Fitting an antibody to an NLP/P60 protein

The surface this antibody covers consists of a helix, the loop that follows it, neighboring strands and a positively charged tail. It belongs to an NLP/P60 protein from Frankiaceae. None of these binders has been made or tested; their structures and binding effects are all predictions.

The target sequence: MWGAEGPRAFDCSGLVRYIYKQLGRSIPRVSNAQYGASQKIPKNAKQPGDLIFFGRPGSIHHVGIYAGNGMMWAAPHSGAVVRLQKVYTNNYLVGRIR

The starting antibody Fv: VH: EVQLVESGGVVVQPGGSLRLSCAASGFTFSDHGMSWVRQAPGKGLEWVSLIISVGNFTYYADSVKGRFTISRDNSKNSLYLQMSSLRAEDTALYYCASRWIDEDEGGITLKEVWGKGTTVTVSS VL: DIQMTQSPSSLSASVGDRVTITCQASQVIYAYFNWYQQKPGKAPKLLIYDASNLQTGVPSRFSGSGSGTDFTFTISSLQPEDIATYYCQQDRIFPGTFGPGTKVDIK

Predicted structure:
């Protein structure tokens, strides 16, 4: 699905899939499918390792991995270095790979 | 050929510290999650710790939390386990291991490699 | 951590016998579940992943089934080379926990 969200969206979901392969798990390539495949978690119940989805169901455009203490690991755009960054907005959904 | 070679296992006293090493070869080390798994003499297997290649995500068994620290140096293709506050129950053969998924159009393949292990003895 | 129980702790059977080992998880793990074989002095070897998938190179006499919390491992016709300890493992929630093992011997 090239071009639908631009390179940045696919890079972030690609990072999540890359990490899950190292955990021995196969997950969907794109962020909307990753959200759809996850257990939905209330924001106040999130734990390190949970996925942070930005956007609405069906229109997810960014995903990171929660690191605790209001921080997440993300690739914010195509070619970006993976970095630890703040979750700067309260407008997000939380998912947990089943 | 993928190989994992552990080292550093010795006899130590209770309360002591020890660092184990695992040298990896035959794959792109920086692309793989790495684990330590231990087996006490005559006992079963216990997953001890895991580190993901990206972002220092680390995981520990409850039995070692706060006492053991997993780390890696991708430039040296090396995995480490820093153990402290050692107890008699930490006596075990410690394996280095890696597990991953290969995916392509043809399907999913789970891959796994283990070292031979290095023995830690905590002698009271 | 998820606790894994395994039964029996040991068994002895004749060549050609059907062998069954069971494992139970303390909470739902769906099919994130594996079976390992370990022979004395060797590292564990993965036999079955995701509850029922045979790893490459594993003989077809080995099989696994189950989902949720209850899992079964079967050797359809025990062979002399199958003398080993067998471990179940959940890998839904890290750290992946192993069962206590089942030692399989030949009578």

Numbering is sequential along each chain, and residues without a heavy-chain or light-chain label are the target's. Initially, the second heavy-chain binding loop covers the helix from L15 to L23, the third reaches along to S26, and the light chain meets L23, R25 and R98. Each variant is compared with the working design, the best so far.

Would heavy-chain I101L with light-chain I93V change predicted binding? The first isoleucine lies against K21, G24 and R25 and shares a backbone hydrogen bond with K21; the second grazes R25. Yes, it weakens. No reliable pose emerges, so although leucine's different branching may fit poorly, neither mutation can be singled out.

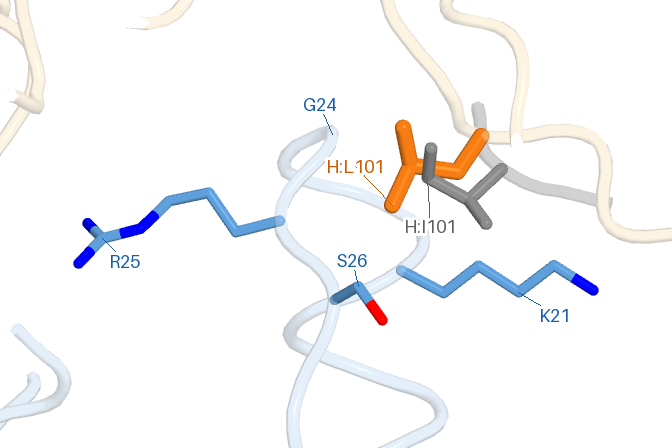
Heavy-chain I101L, with the old side chain gray, the new one orange, and target K21, G24, R25 and S26 blue. Dashes in these pictures mark polar contacts in a single prediction; only those that persist from model to model count as bonds in the text.

Heavy-chain H32 brushes Q22, and the backbone of light-chain R92 hydrogen-bonds to R25. After heavy-chain H32K and light-chain R92E, is binding more or less avid? Less avid, the prediction suggests. The antibody's placement is too uncertain for contacts to explain why.

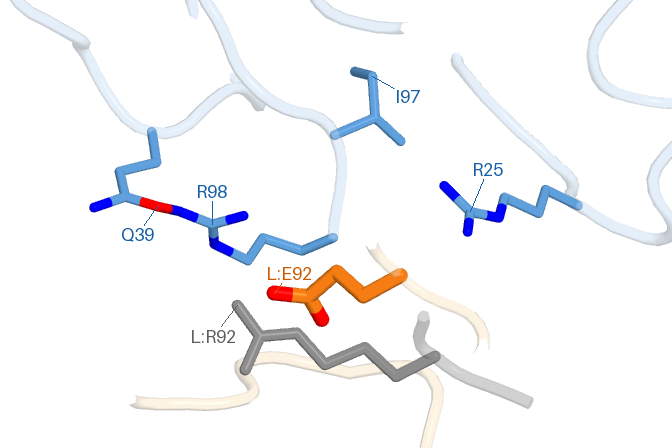
Light-chain R92E near target R25, Q39, I97 and R98.

Light-chain Y30 rests on R98, while light-chain R92 bonds to R25. So with light-chain Y30K/R92T, does predicted binding go down? No, it holds steady, and the working design stays. The lysine only skims A37, but light-chain I93 picks up R98. Threonine keeps the R25 bond, presumably because a backbone bond needs no arginine side chain.

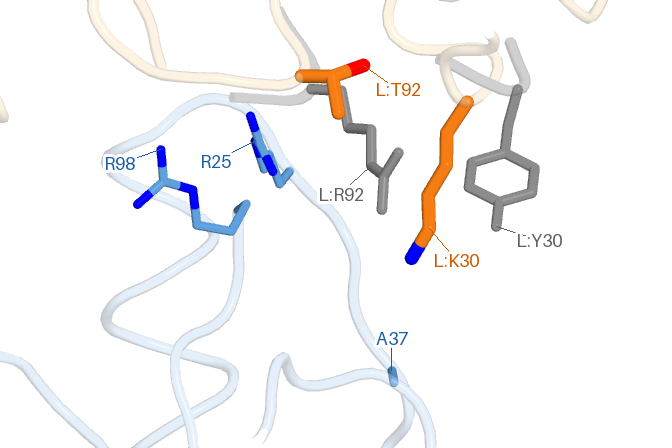
Light-chain Y30K/R92T near target R25, A37 and R98, with the old binder laid onto the new pose.

Heavy-chain V54 nestles among L15, Y18, I19 and V82, and heavy-chain R99 lies over G24. Would heavy-chain V54T/R99T bind any differently? Yes, more weakly by prediction, with no dependable pose. Threonine's hydroxyl may be unwelcome in the valine's greasy patch, though losing the arginine could also matter.

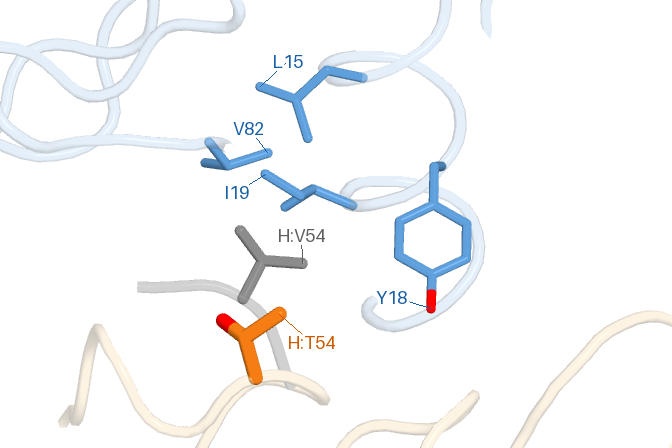
Heavy-chain V54T laid onto the earlier pose, among target L15, Y18, I19 and V82.

Is binding more or less avid after heavy-chain G33Q/R99S, which replaces a glycine just touching Q22 and the arginine over G24? Less avid, as modelled. The complex is too uncertain to read, but glutamine might crowd the helix, and serine lacks arginine's reach.

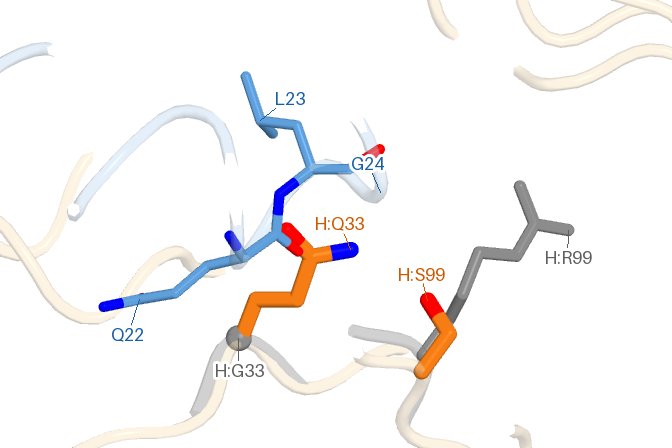
Heavy-chain G33Q/R99S laid onto the earlier pose, beside target Q22, L23 and G24.

Heavy-chain H32I/I101H changes the histidine skirting Q22 and the isoleucine on K21, G24 and R25. Does predicted binding go down? Yes, it drops, and no trustworthy arrangement appears. A polar ring may be a poor substitute for isoleucine at the helix end, though the two mutations remain entangled.

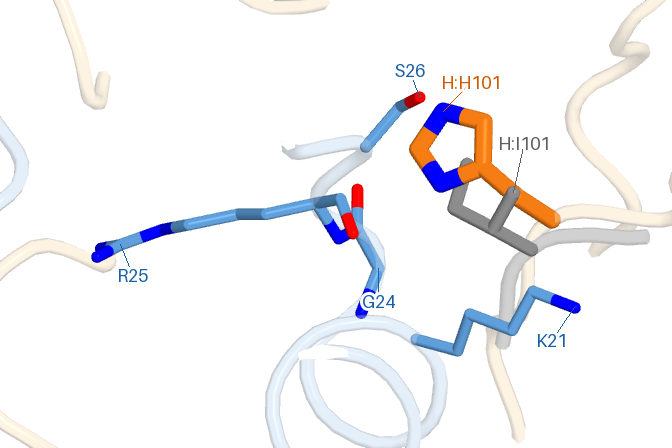
Heavy-chain I101H beside target K21, G24, R25 and S26.

Light-chain Y30 leans on R98, while light-chain P95 makes no lasting contact. Would light-chain Y30V/P95F bind any differently? Yes, it is predicted to bind far more strongly, and becomes the working design. The pose shifts: valine meets Q39 and R96, phenylalanine reaches P48, and light-chain D50 forms a salt bridge with R98. The heavy chain trades some contacts too. A smaller side chain at one site and a new hydrophobic contact at the other may together let the antibody settle better.

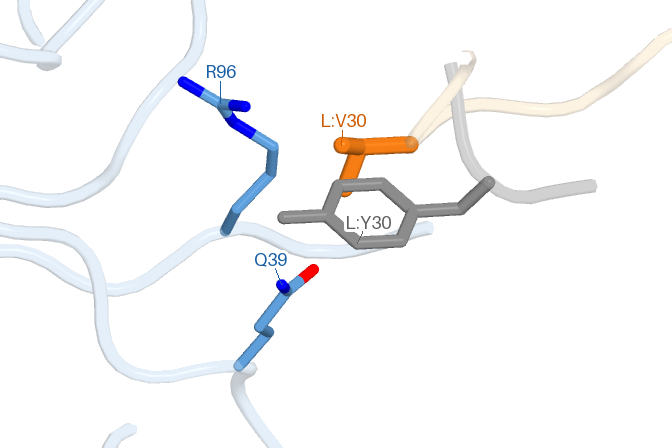
Light-chain Y30V near target Q39 and R96, with the old binder laid onto the new pose.

Heavy-chain I52 now sits on I19, and heavy-chain R99 covers L23 and G24, close to the similarly charged R25. After heavy-chain I52F/R99N, is predicted binding more or less avid? Less avid. Phenylalanine touches I19, Q22 and L23, but asparagine hardly reaches the target, heavy-chain L50 loses L23, and heavy-chain L110 loses G24. Lost packing seems to outweigh any relief from repulsion.

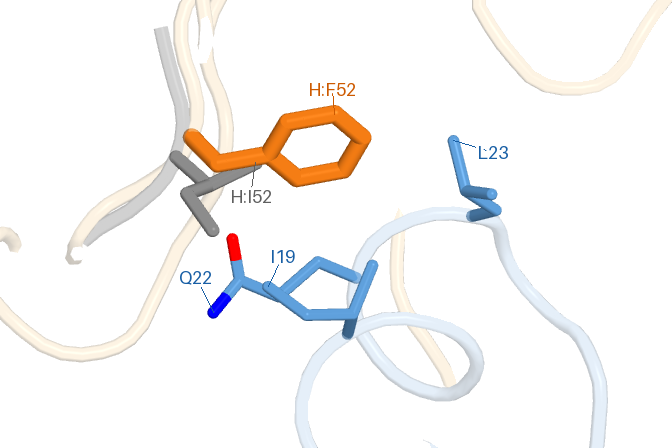
Heavy-chain I52F beside target I19, Q22 and L23.

Heavy-chain D31 lightly touches Y18 and Q22, and light-chain V30 fits against Q39 and R96. With heavy-chain D31G and light-chain V30K, does predicted binding fall? Yes, steeply, leaving no credible pose. Lysine was tolerated here before the pose shifted, but might now be repelled by R96 and R98; glycine could also loosen its loop.

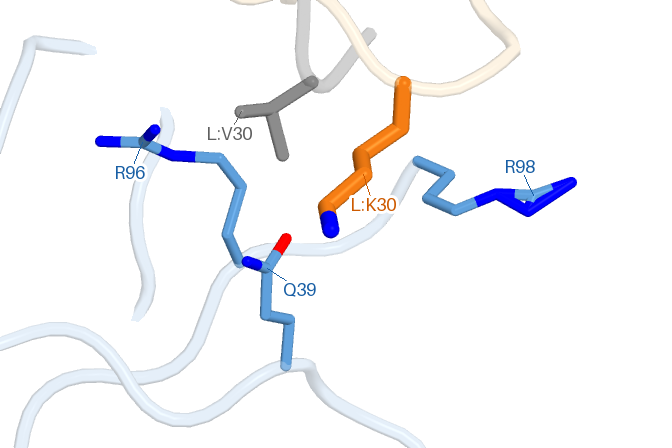
Light-chain V30K laid onto the earlier pose, near target Q39, R96 and R98.

Heavy-chain E103 makes a salt bridge with R17 and a hydrogen bond with S26, while heavy-chain H32 grazes Q22. Would heavy-chain H32I/E103T alter binding? Yes, it is computed to be weaker. Isoleucine still grazes Q22, but threonine loses both of glutamate's interactions, a likely cause. The salt bridge to R98 also disappears.

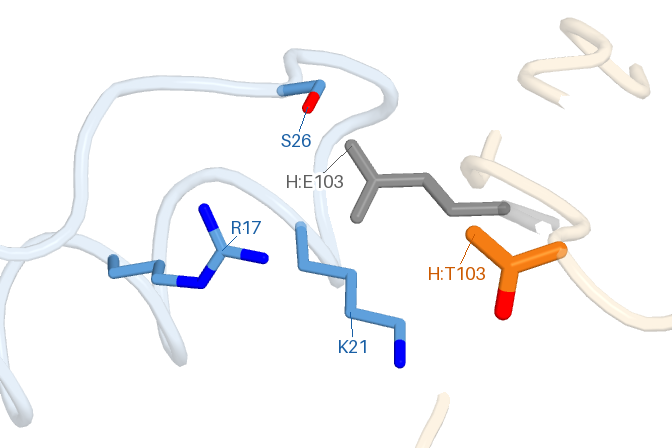
Heavy-chain E103T near target R17, K21 and S26.

Heavy-chain D31 sits at the fringe of Y18 and Q22, and heavy-chain Y59 at that of P48 and A67. Is heavy-chain D31E/Y59D more or less avid? Less avid, by prediction. Glutamate adds nothing, the new aspartate loses touch with the target, and heavy-chain F57 leaves V82. Exchanging an aromatic ring for a short charged group may unsettle nearby packing.

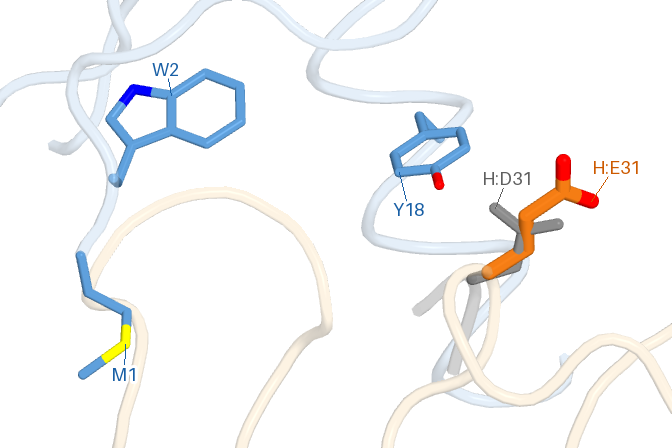
Heavy-chain D31E near target M1, W2 and Y18.

Light-chain I29 has no consistent target contact, whereas light-chain I93 now lies against Y20, L23, R25 and G49. With light-chain I29E/I93V, does predicted binding go down? No, it goes up, and both mutations join the working design. Valine keeps all but G49, light-chain F94 gains Y20, light-chain V30 gains R98, and light-chain R92 no longer sits near the positive R96. Glutamate makes no firm contact but may offset nearby positive charge. The same valine appeared in an earlier, less favored variant, so its partner mutation or the pose probably matters.

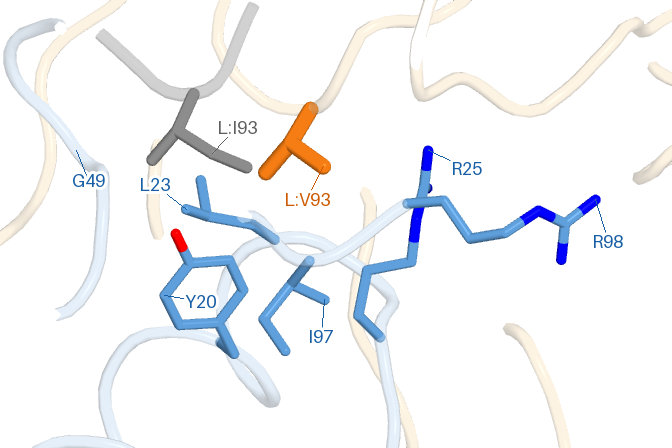
Light-chain I93V among target Y20, L23, R25 and G49.

Heavy-chain V54 rests on Y18 and V82, and heavy-chain E103 holds R17 and S26. Would heavy-chain V54K/E103Y bind any differently? Yes, far more weakly in the prediction. No convincing pose results, but putting a charge in a hydrophobic patch while removing a salt bridge is plausibly costly.

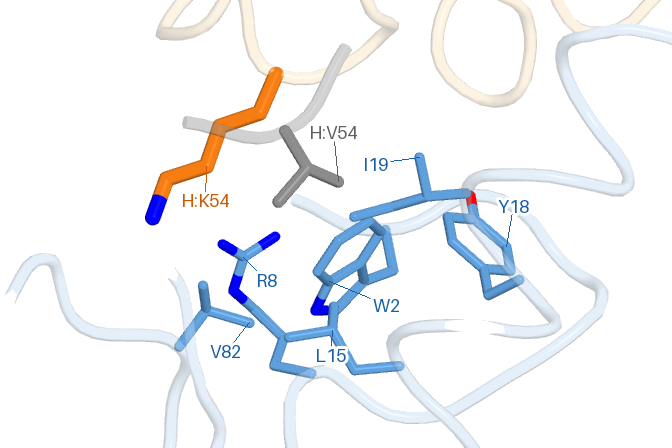
Heavy-chain V54K laid onto the earlier pose, near target L15, Y18, I19 and V82.

Heavy-chain G55 skims W73, and light-chain D91 holds R25 by both a backbone hydrogen bond and a salt bridge. After heavy-chain G55D and light-chain D91S, is predicted binding more or less avid? Apparently neither, so neither mutation is kept. Serine retains the backbone bond, and the new aspartate brushes W73, R83 and L84. This salt bridge may be dispensable, or its loss compensated.

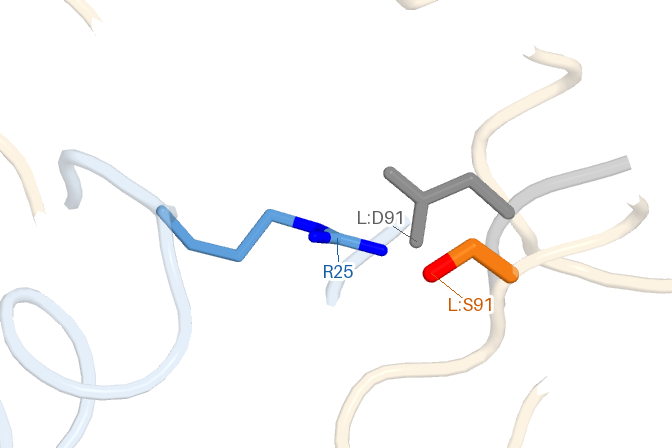
Light-chain D91S beside target R25.

Does predicted binding drop with heavy-chain G106E/I108L, replacing a glycine that stays largely clear of the target and an isoleucine on S26? No, it holds steady, and the working design stands. Glutamate finds no partner and leucine only grazes S26, suggesting that this packing contributes little.

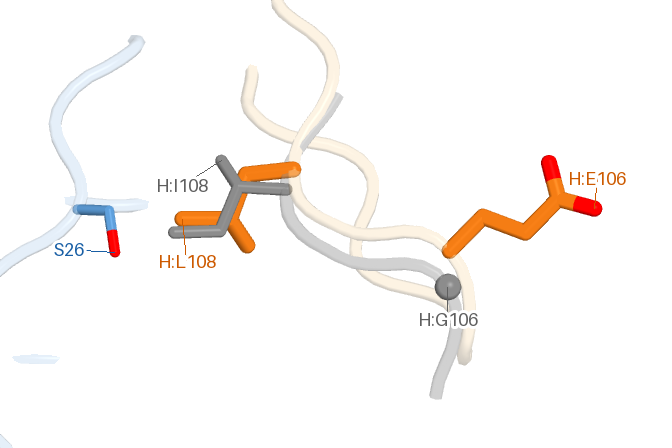
Heavy-chain G106E/I108L with target S26.

Heavy-chain S53 hydrogen-bonds to Q22, and heavy-chain E103 engages R17 and S26. Would heavy-chain S53D/E103Y change binding? Yes, it is predicted to be much weaker. Aspartate loses the Q22 bond. Tyrosine lies along R17, K21 and S26 and still bonds to S26, but cannot pair charges with R17. The light chain also loses its R98 salt bridge and a backbone bond to R25. Added packing apparently cannot repay these polar losses.

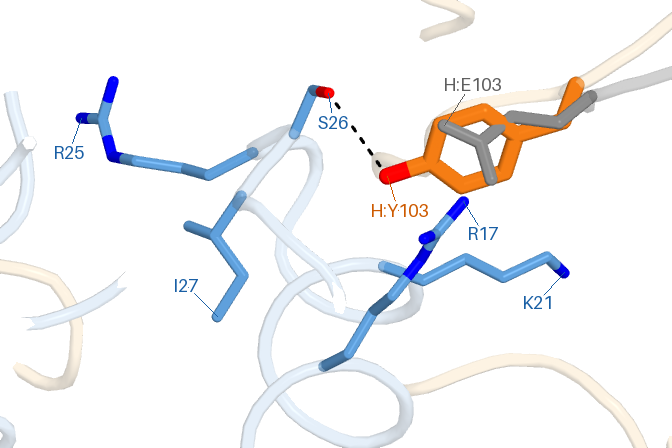
Heavy-chain E103Y beside target R17, K21, R25 and S26.

The best design overall carries light-chain I29E/Y30V/I93V/P95F and an unchanged heavy chain. It is predicted to bind far better than the start, with moderate confidence in its modelled interface.

Its sequence: VH: EVQLVESGGVVVQPGGSLRLSCAASGFTFSDHGMSWVRQAPGKGLEWVSLIISVGNFTYYADSVKGRFTISRDNSKNSLYLQMSSLRAEDTALYYCASRWIDEDEGGITLKEVWGKGTTVTVSS VL: DIQMTQSPSSLSASVGDRVTITCQASQVEVAYFNWYQQKPGKAPKLLIYDASNLQTGVPSRFSGSGSGTDFTFTISSLQPEDIATYYCQQDRVFFGTFGPGTKVDIK

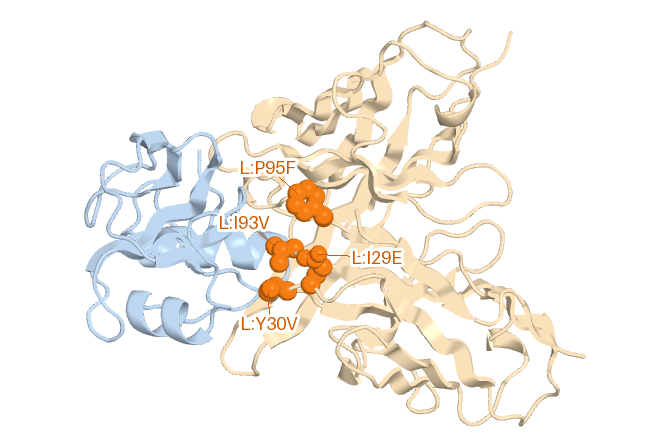
The final complex, with the target pale blue, the binder pale orange and the mutated side chains as orange spheres.

The predictions favor hydrophobic cover for the target's helix from heavy-chain L50, I52 and V54, with heavy-chain R99 and I101 over its end. They favor polar anchors alongside: heavy-chain S53 for Q22, and acidic heavy-chain E103 and light-chain D50 for R17 and R98. The gains come with compact valines at light-chain positions 30 and 93, an aromatic ring at light-chain 95 facing P48, and glutamate at light-chain 29. Because every mutation comes paired, these individual roles are inferences. The patterns to avoid are polar or charged side chains at heavy-chain 54, shortening heavy-chain R99, replacing heavy-chain I101, removing the charge of heavy-chain E103, and placing lysine against the target's arginine-rich tail.